The target was RuvA, the Holliday junction branch migration protein of Helicobacter pylori.

Target sequence: MIVGLIGVVEKISALEAHIEVQGVVYGVQVSMRTVALLQVGQKARLKILQVIKEDAHLLYGFLEEGEKILFERLLKINGVGGRIALAILSSFSPNEFENIIATKEVKRLQQVPGIGKKLADKIMVDLIGFFIQDENRPARN

Starting minibinder: EEEKAEEVFELIREFGSDFFEFLRELFKEEEDADDDDDFSKNYRGYYRFFRIFLAALAKNIRRILQ

The predicted pose of the binder on its target:
């Protein structure tokens, strides 16, 4: 199970980074906010969520553990897949997102592409308890 | 000088290809989600997403040109 990649950024695109580790290049799905912080030719340390499906092997990458934890939580919501979760993380920092949930700004969730009214309401209801019950878990970074 | 121009062009092509493929797949997933009341209201989301894309692209173009 791949849980981290530490290597040189070989190539980037809008939502993907290629990380070279000792001659092996890994394709990693990342948020656009993460791409903005990466530099080709520089060393990067990414937390990895590996998702293995019957017909797909995906690596999702994060600069901070809090982002990975939020991404994993979002995937548990029925109707939220990897692309919608990356769109959320591309649109808001973890702190911004936590505040949106805490203040029940459902319309701000609808401003994420792929999230309509029904899904936004579902996300709100599902996550309000997550942040309230885990007061000591910071959504920092 | 000409190598930097080619590098910028390739970056724009790679960023653009990936971004619009991502949007295309999101649109397909939205149609499958059976929530058709969001189509007209979601333009702010796509516009905001596009602005984030442009910011990331511009930052990387500046790095090449330095």
């Amino acid at each position: 199970m791949i849980v981290g990649l530490i290597g040189v950024v070989e190539k980037i695109s809008a939502l993907e980074a290629h990380i070279e580790v000792q001659g092996v290049v890994y394709g990693v799905q990342v948020s656009m906010r993460t791409v903005a912080l990466l530099q080709v030719g520089q060393k990067a340390r990414l937390k990895i969520l590996q998702v293995i499906k019957e017909d797909a092997h995906l690596l999702y990458g994060f600069l901070e553990e809090g982002e990975k934890i939020l991404f994993e939580r979002l995937l548990k919501i029925n109707g939220v897949g990897g692309r919608i979760a990356l769109a959320i993380l591309s649109s808001f920092s973890p702190n911004e997102f936590e505040n949106i949930i805490a203040t029940k700004e459902v319309k701000r969730l609808q401003q994420v592409p792929g999230i309509g009214k029904k899904l936004a309401d579902k996300i709100m209801v599902d996550l309000i308890g997550f942040f309230i019950q885990d007061e000591n878990r910071p959504a920092r970074n | 000088e000409e190598e930097k121009a080619e590098e910028v062009f390739e970056l724009i092509r790679e960023f653009g290809s990936d971004f619009f493929e991502f949007l295309r797949e999101l649109f397909k997933e939205e149609e499958d989600a059976d929530d058709d009341d969001d189509f007209s209201k979601n333009y702010r989301g796509y516009y905001r997403f596009f602005r984030i894309f442009l910011a990331a692209l511009a930052k990387n173009i500046r790095r090449i040109l330095q």

Every structure and outcome here was computed, with nothing measured in an assay.

The first candidate combined R44D, R48I and F49L in binder helix 2 and scored level with the starting design, which remained the baseline. R48 had hydrogen-bonded to the backbone of target S91, whereas isoleucine only grazed target Q111. Leucine at 49 kept the phenylalanine's contacts with target M32, S90 and P113, trading A87 for S91. Position 44 stayed peripheral. The R48 hydrogen bond therefore looked dispensable.

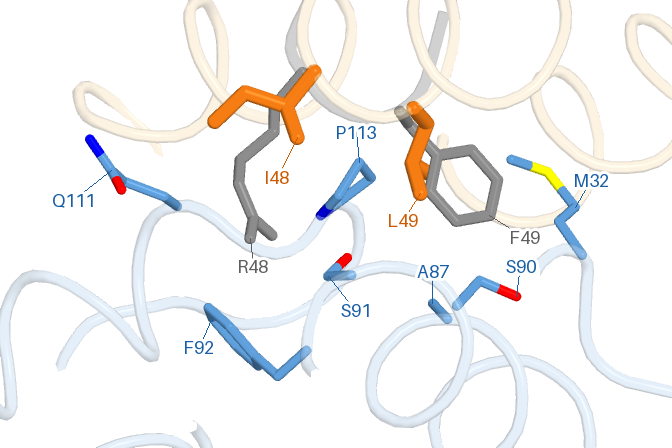
F49L and R48I near target M32, S91 and P113, with old side chains gray, new ones orange and target residues blue. The close-ups each come from a single predicted structure, whose polar contacts are dashed; the text follows the consensus of the predictions, so the two can differ.

With L26A, G45W, Y46V and R48L, predicted affinity fell steeply, and the binder could not be placed reliably. L26 in helix 1 had rested against target R83, I84 and P113, and Y46 against P113. Shrinking both may have stripped hydrophobic cover from that proline, while tryptophan may have been too bulky at 45.

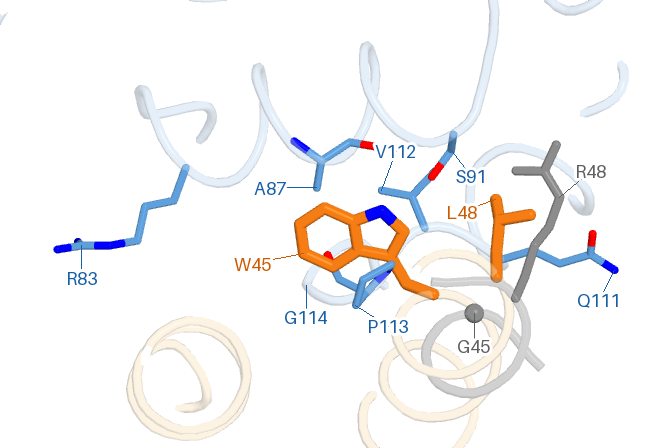
G45W and R48L, laid onto the baseline pose, near target S91, Q111 and P113.

F15H, L26R, N42Q and K59M together came out far behind, also without a trustworthy complex. F15 had lain across target I12, S13, A14 and V35, K59 had bonded to the backbone of target A36, and N42 had been marginal. Arginine at 26 would bring positive charge beside target R83, a plausible but unisolated cause.

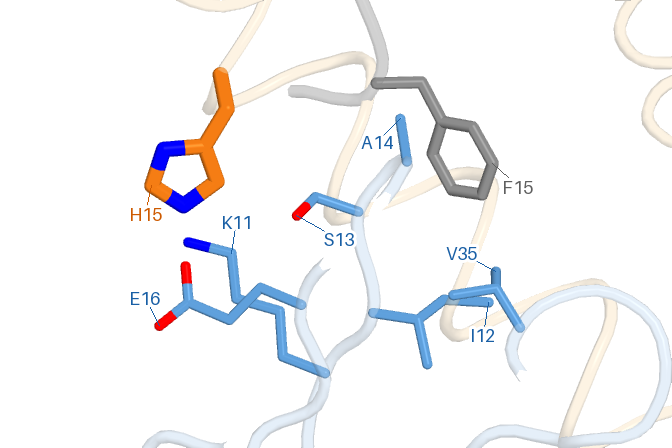
F15H, laid onto the baseline pose, near target I12, S13, A14 and V35.

The next candidate carried E29F, G45A, R48H and A56V, and it scored above the baseline. Position 29, in helix 1, exchanged a salt bridge to target R83 for packing against G79 and I84. A45 settled against target Q111 and P113, and V56 against M32, V35 and A36, where the smaller originals had made little contact. H48 gave up the bond to target S91. Added nonpolar contact probably outweighed the lost polar interactions, and all four substitutions entered the new baseline.

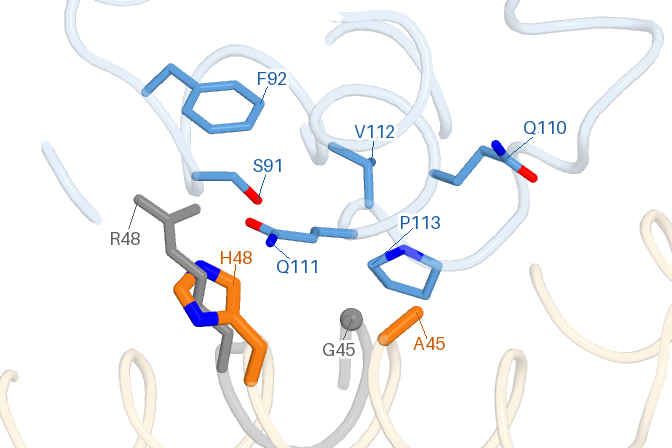
G45A and R48H near target S91, Q111 and P113.

Adding F15S, L23I and A33Q raised predicted affinity again. Serine touched only target S13, much less than the phenylalanine had covered, and neither 23 nor 33 made steady contact before or after. Elsewhere, binder L11 and N60 gained contact with target I12, and F53 with target M32. Removing the ring may have let the helices settle closer, though the contacts did not establish why the set helped. This became the baseline.

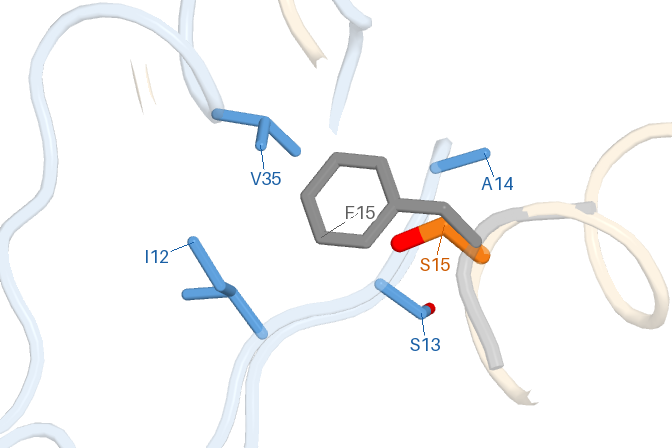
F15S near target I12, S13, A14 and V35.

S15A, L26K, F29L and A45S dropped the candidate far below that baseline, leaving no dependable pose. F29 had been lying against target I84, G114 and L119, and both L26 and A45 against target P113. Lysine and serine would make this largely nonpolar contact more polar, and leucine would cover less than the ring.

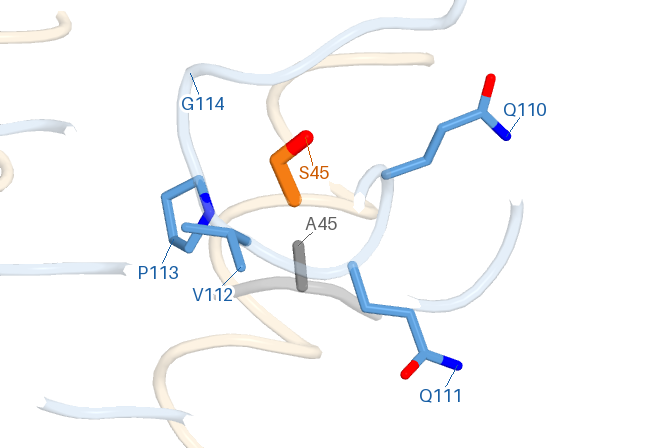
A45S near target Q111, V112 and P113.

A candidate with L26G, F29L, K41M and K59E came out behind. G26 lost target P113 and only brushed R83, L29 had no stable partner, and E59 lacked the lysine's bond to target A36. M41, in helix 2, gained contact with target Q110, apparently too little to compensate.

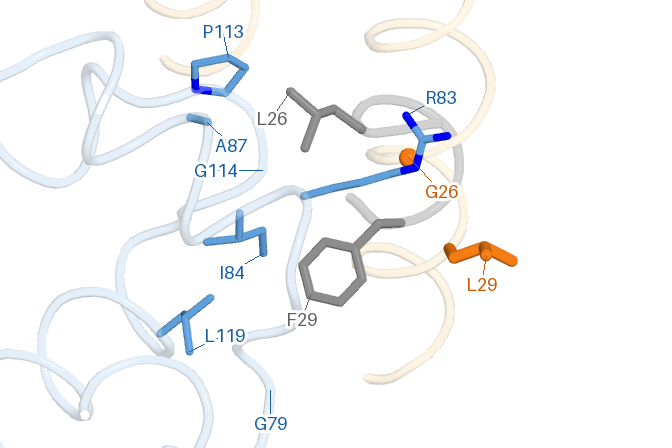
L26G and F29L near target R83, I84, P113 and L119.

Predicted affinity fell sharply with D18E, E30H, F49L and V56A. D18, in helix 1, had hydrogen-bonded to target S13 and the backbone of A14, L15 and E16. The longer glutamate kept all but the E16 bond. A56 lost target M32, L49 lost target A87, and H30 still touched target G114. Since F49L had been tolerated in the first candidate, positions 18 and 56 were likelier suspects.

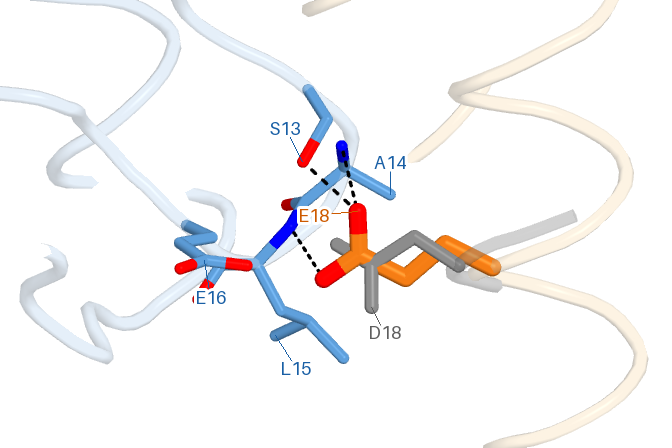
D18E beside target S13, A14, L15 and E16.

E10D, D18R, L26A and Y46R also scored far below the baseline. R18 formed a salt bridge with target E16 but lost the aspartate's hydrogen bonds, since arginine cannot accept them from backbone amides. A26 lost target R83, R46 left target P113, and position 10 remained outside the interface. Matching the neighboring charge did not rescue this set.

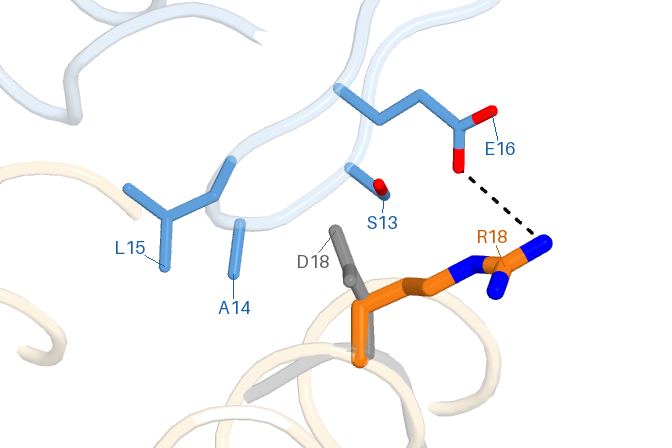
D18R beside target S13, A14, L15 and E16.

Combining D18N, L26V and F49Y put the candidate far behind, with the binder in a different pose. N18 lay against target I12 and V35 without the former hydrogen bonds, and V26 made no steady contact. Y49 retained target M32, S90 and P113 but not A87. Losing the holds at both 18 and 26 may have allowed the rearrangement.

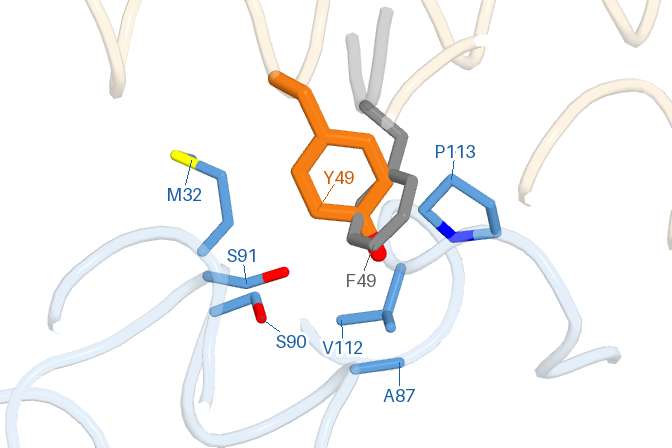
F49Y near target M32, A87, S90 and P113.

D18E, Y46H, V56A and A58G produced another large fall in predicted affinity. Here E18 kept the aspartate's hydrogen-bond partners, but H46 lost target P113 and A56 only skimmed target M32 and A36. Binder L11, E14 and F19 also lost packing along target K11 to A14, suggesting that the longer side chain displaced helix 1. Position 58 made no steady contact, although glycine could have weakened helix 2.

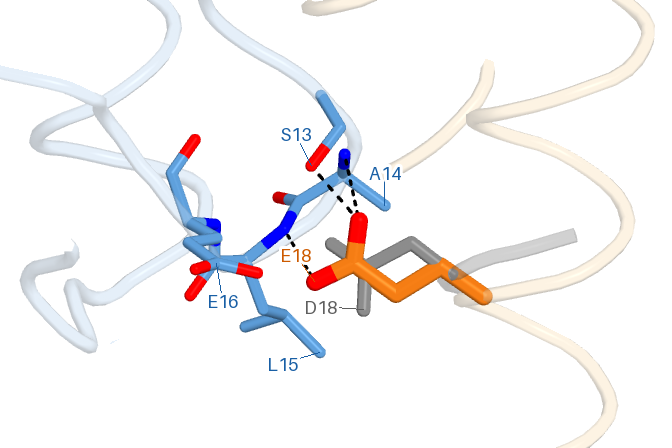
D18E against the target stretch from S13 to E16.

The candidate bearing F22Y, L26K, D35S and V56I scored far lower and had no credible placement. F22 had nestled against target L15, R83 and L86, where an added hydroxyl might fit poorly, and lysine again replaced the leucine beside target R83. Loop residue D35 had bonded to the backbone of target K117 and K118, and isoleucine added bulk at 56. Their separate effects could not be resolved.

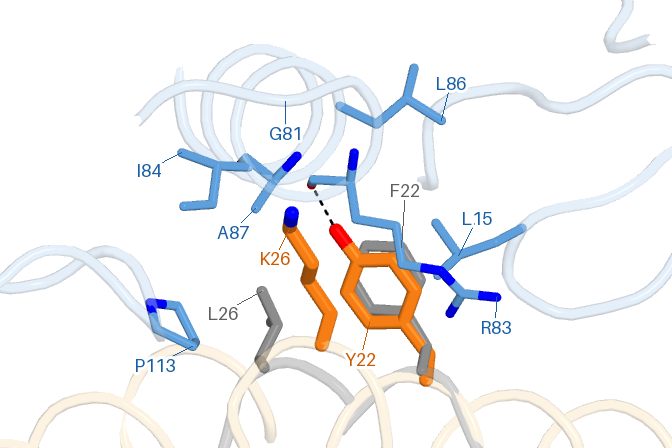
F22Y and L26K near target L15, R83, L86 and P113.

With D18H, L26M, A45I and F53Y, the candidate came out far behind and the pose shifted. H18 moved to target I12 and V35, abandoning the hydrogen bonds. M26 and I45 kept target P113 but lost R83 and Q111, respectively. Y53 only grazed target M32, whereas phenylalanine had engaged both it and A14. Keeping 26 and 45 hydrophobic was not enough in this combination.

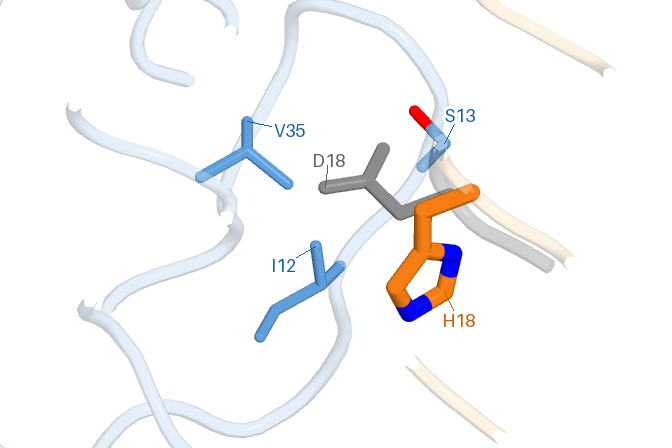
D18H near target I12, S13 and V35, with the baseline binder laid onto the new pose.

L26Q, I52V and N60L lowered predicted affinity substantially. Q26 gained a hydrogen bond to the backbone of target P113 but lost R83. In helix 2, the shorter V52 kept target M32 and lost S91, while L60 touched target I12 as asparagine had. The new bond seemingly could not replace the lost packing.

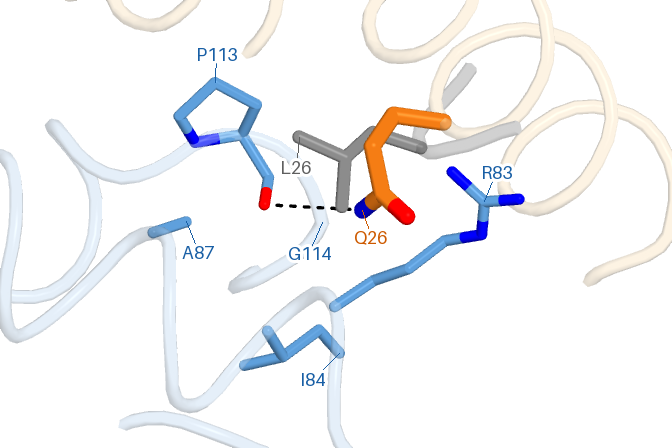
L26Q near target R83, I84 and P113.

D34K, D35K and K59Y left the prediction essentially unchanged, so the baseline stayed. Both loop lysines lost contact, removing the D34 salt bridge to target K118 and the D35 bonds to the target backbone. Y59 lost the bond to target A36. Binder D38 gained a backbone hydrogen bond with target K117, which may have compensated, or these peripheral contacts may have mattered little.

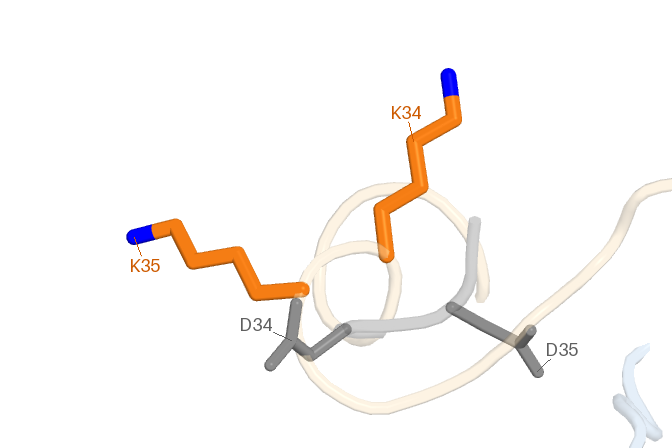
D34K and D35K, with the baseline binder laid onto the new pose and no target residue close enough to draw.

F19M, F29Y and F49M scored below the baseline. M19, in helix 1, kept target M32 but lost A14. Y29 bonded to the backbone of target G79 and retained I84, but left G114 and L119. M49 preserved the phenylalanine's partners. The lost packing, or the greater flexibility of methionine, could explain the decline.

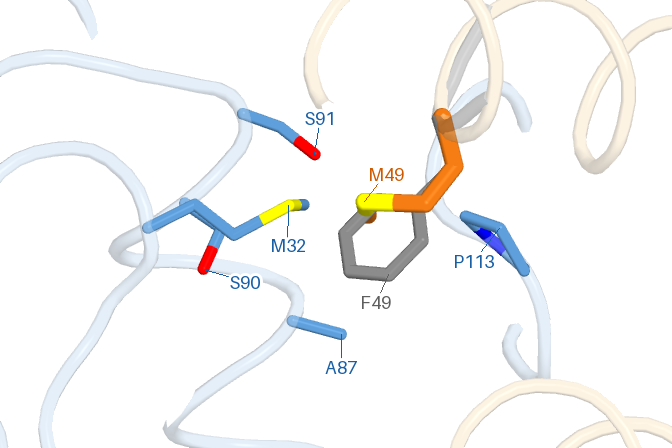
F49M near target M32, A87, S90 and P113.

E10L, E14F and F19Y came out about even with the baseline and were not kept. F14 still lay against target K11 without the glutamate's salt bridge, Y19 preserved contact with target A14 and M32, and L10 stayed clear of the target. The salt bridge appeared optional, and tyrosine seemed an acceptable ring at 19.

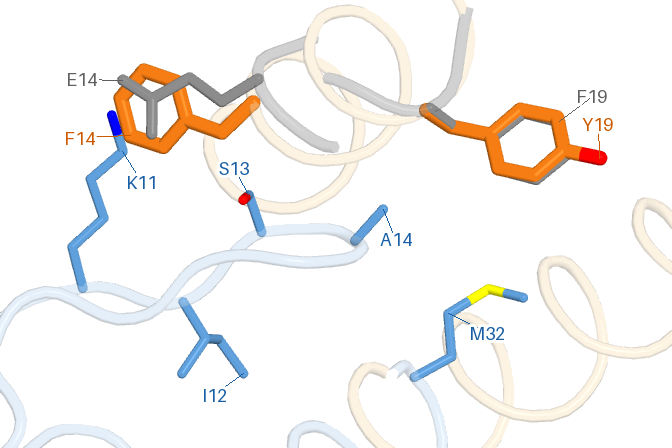
E14F and F19Y near target K11, A14 and M32.

For D18E, E30Q, D35P and Y46H, predicted affinity dropped a long way. E18 retained the hydrogen bonds and Q30 still met target G114, but P35 lost its target contacts and H46 hardly reached target P113. As with every D18E candidate, binder E14 and F19 lost packing against target K11 and A14. Because losing the D35 contacts had been tolerated earlier, 18 and 46 were more suspect, though proline could also have distorted the loop.

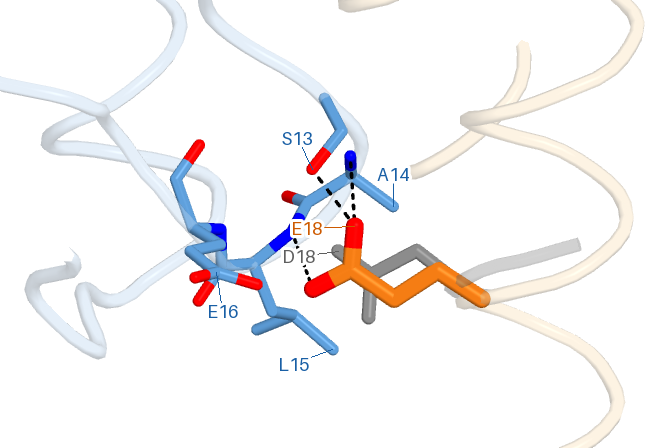
D18E alongside target S13, A14, L15 and E16.

The best design overall was the fifth candidate, which had a confidently predicted interface and carried F15S, L23I, E29F, A33Q, G45A, R48H and A56V.

Final sequence: EEEKAEEVFELIRESGSDFFEFIRELFKFEEDQDDDDDFSKNYRAYYHFFRIFLAVLAKNIRRILQ

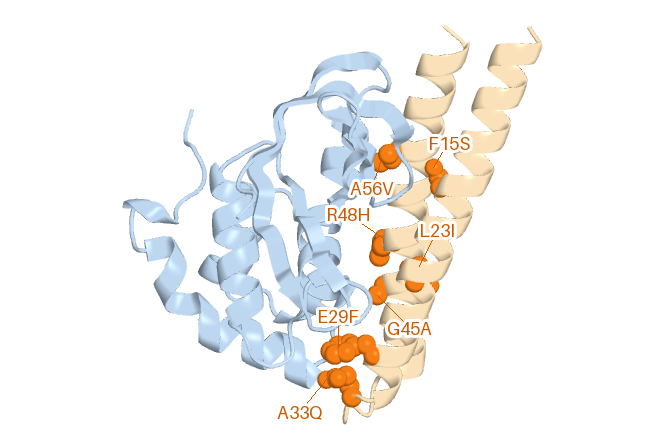
The final complex, with the target pale blue, the binder pale orange and side chains that differ from the start as orange spheres.

For this target, the predictions favored a broad hydrophobic face with a short hydrogen-bond acceptor beside it. Aspartate at binder position 18 suited target S13 and the backbone from A14 to E16, and leucine at 26 suited target R83 and P113. Every candidate that replaced either fell behind, as did those replacing Y46 against target P113, although all carried other substitutions too.

Around these, the favored binder residues were F22 against target L15, R83 and L86, F29 against I84 and L119, and a small A45 beside Q111 and P113. Target M32 was best covered by an aromatic ring at 19, phenylalanine or possibly leucine at 49, and I52, F53 and V56. Position 15 did well as a small serine, while the charged contacts at 14, 34, 35, 48 and 59 looked expendable. The predictions argued against lengthening D18, making 26 smaller or polar, trimming 29 or 56, and giving up close packing for an extra hydrogen bond or salt bridge.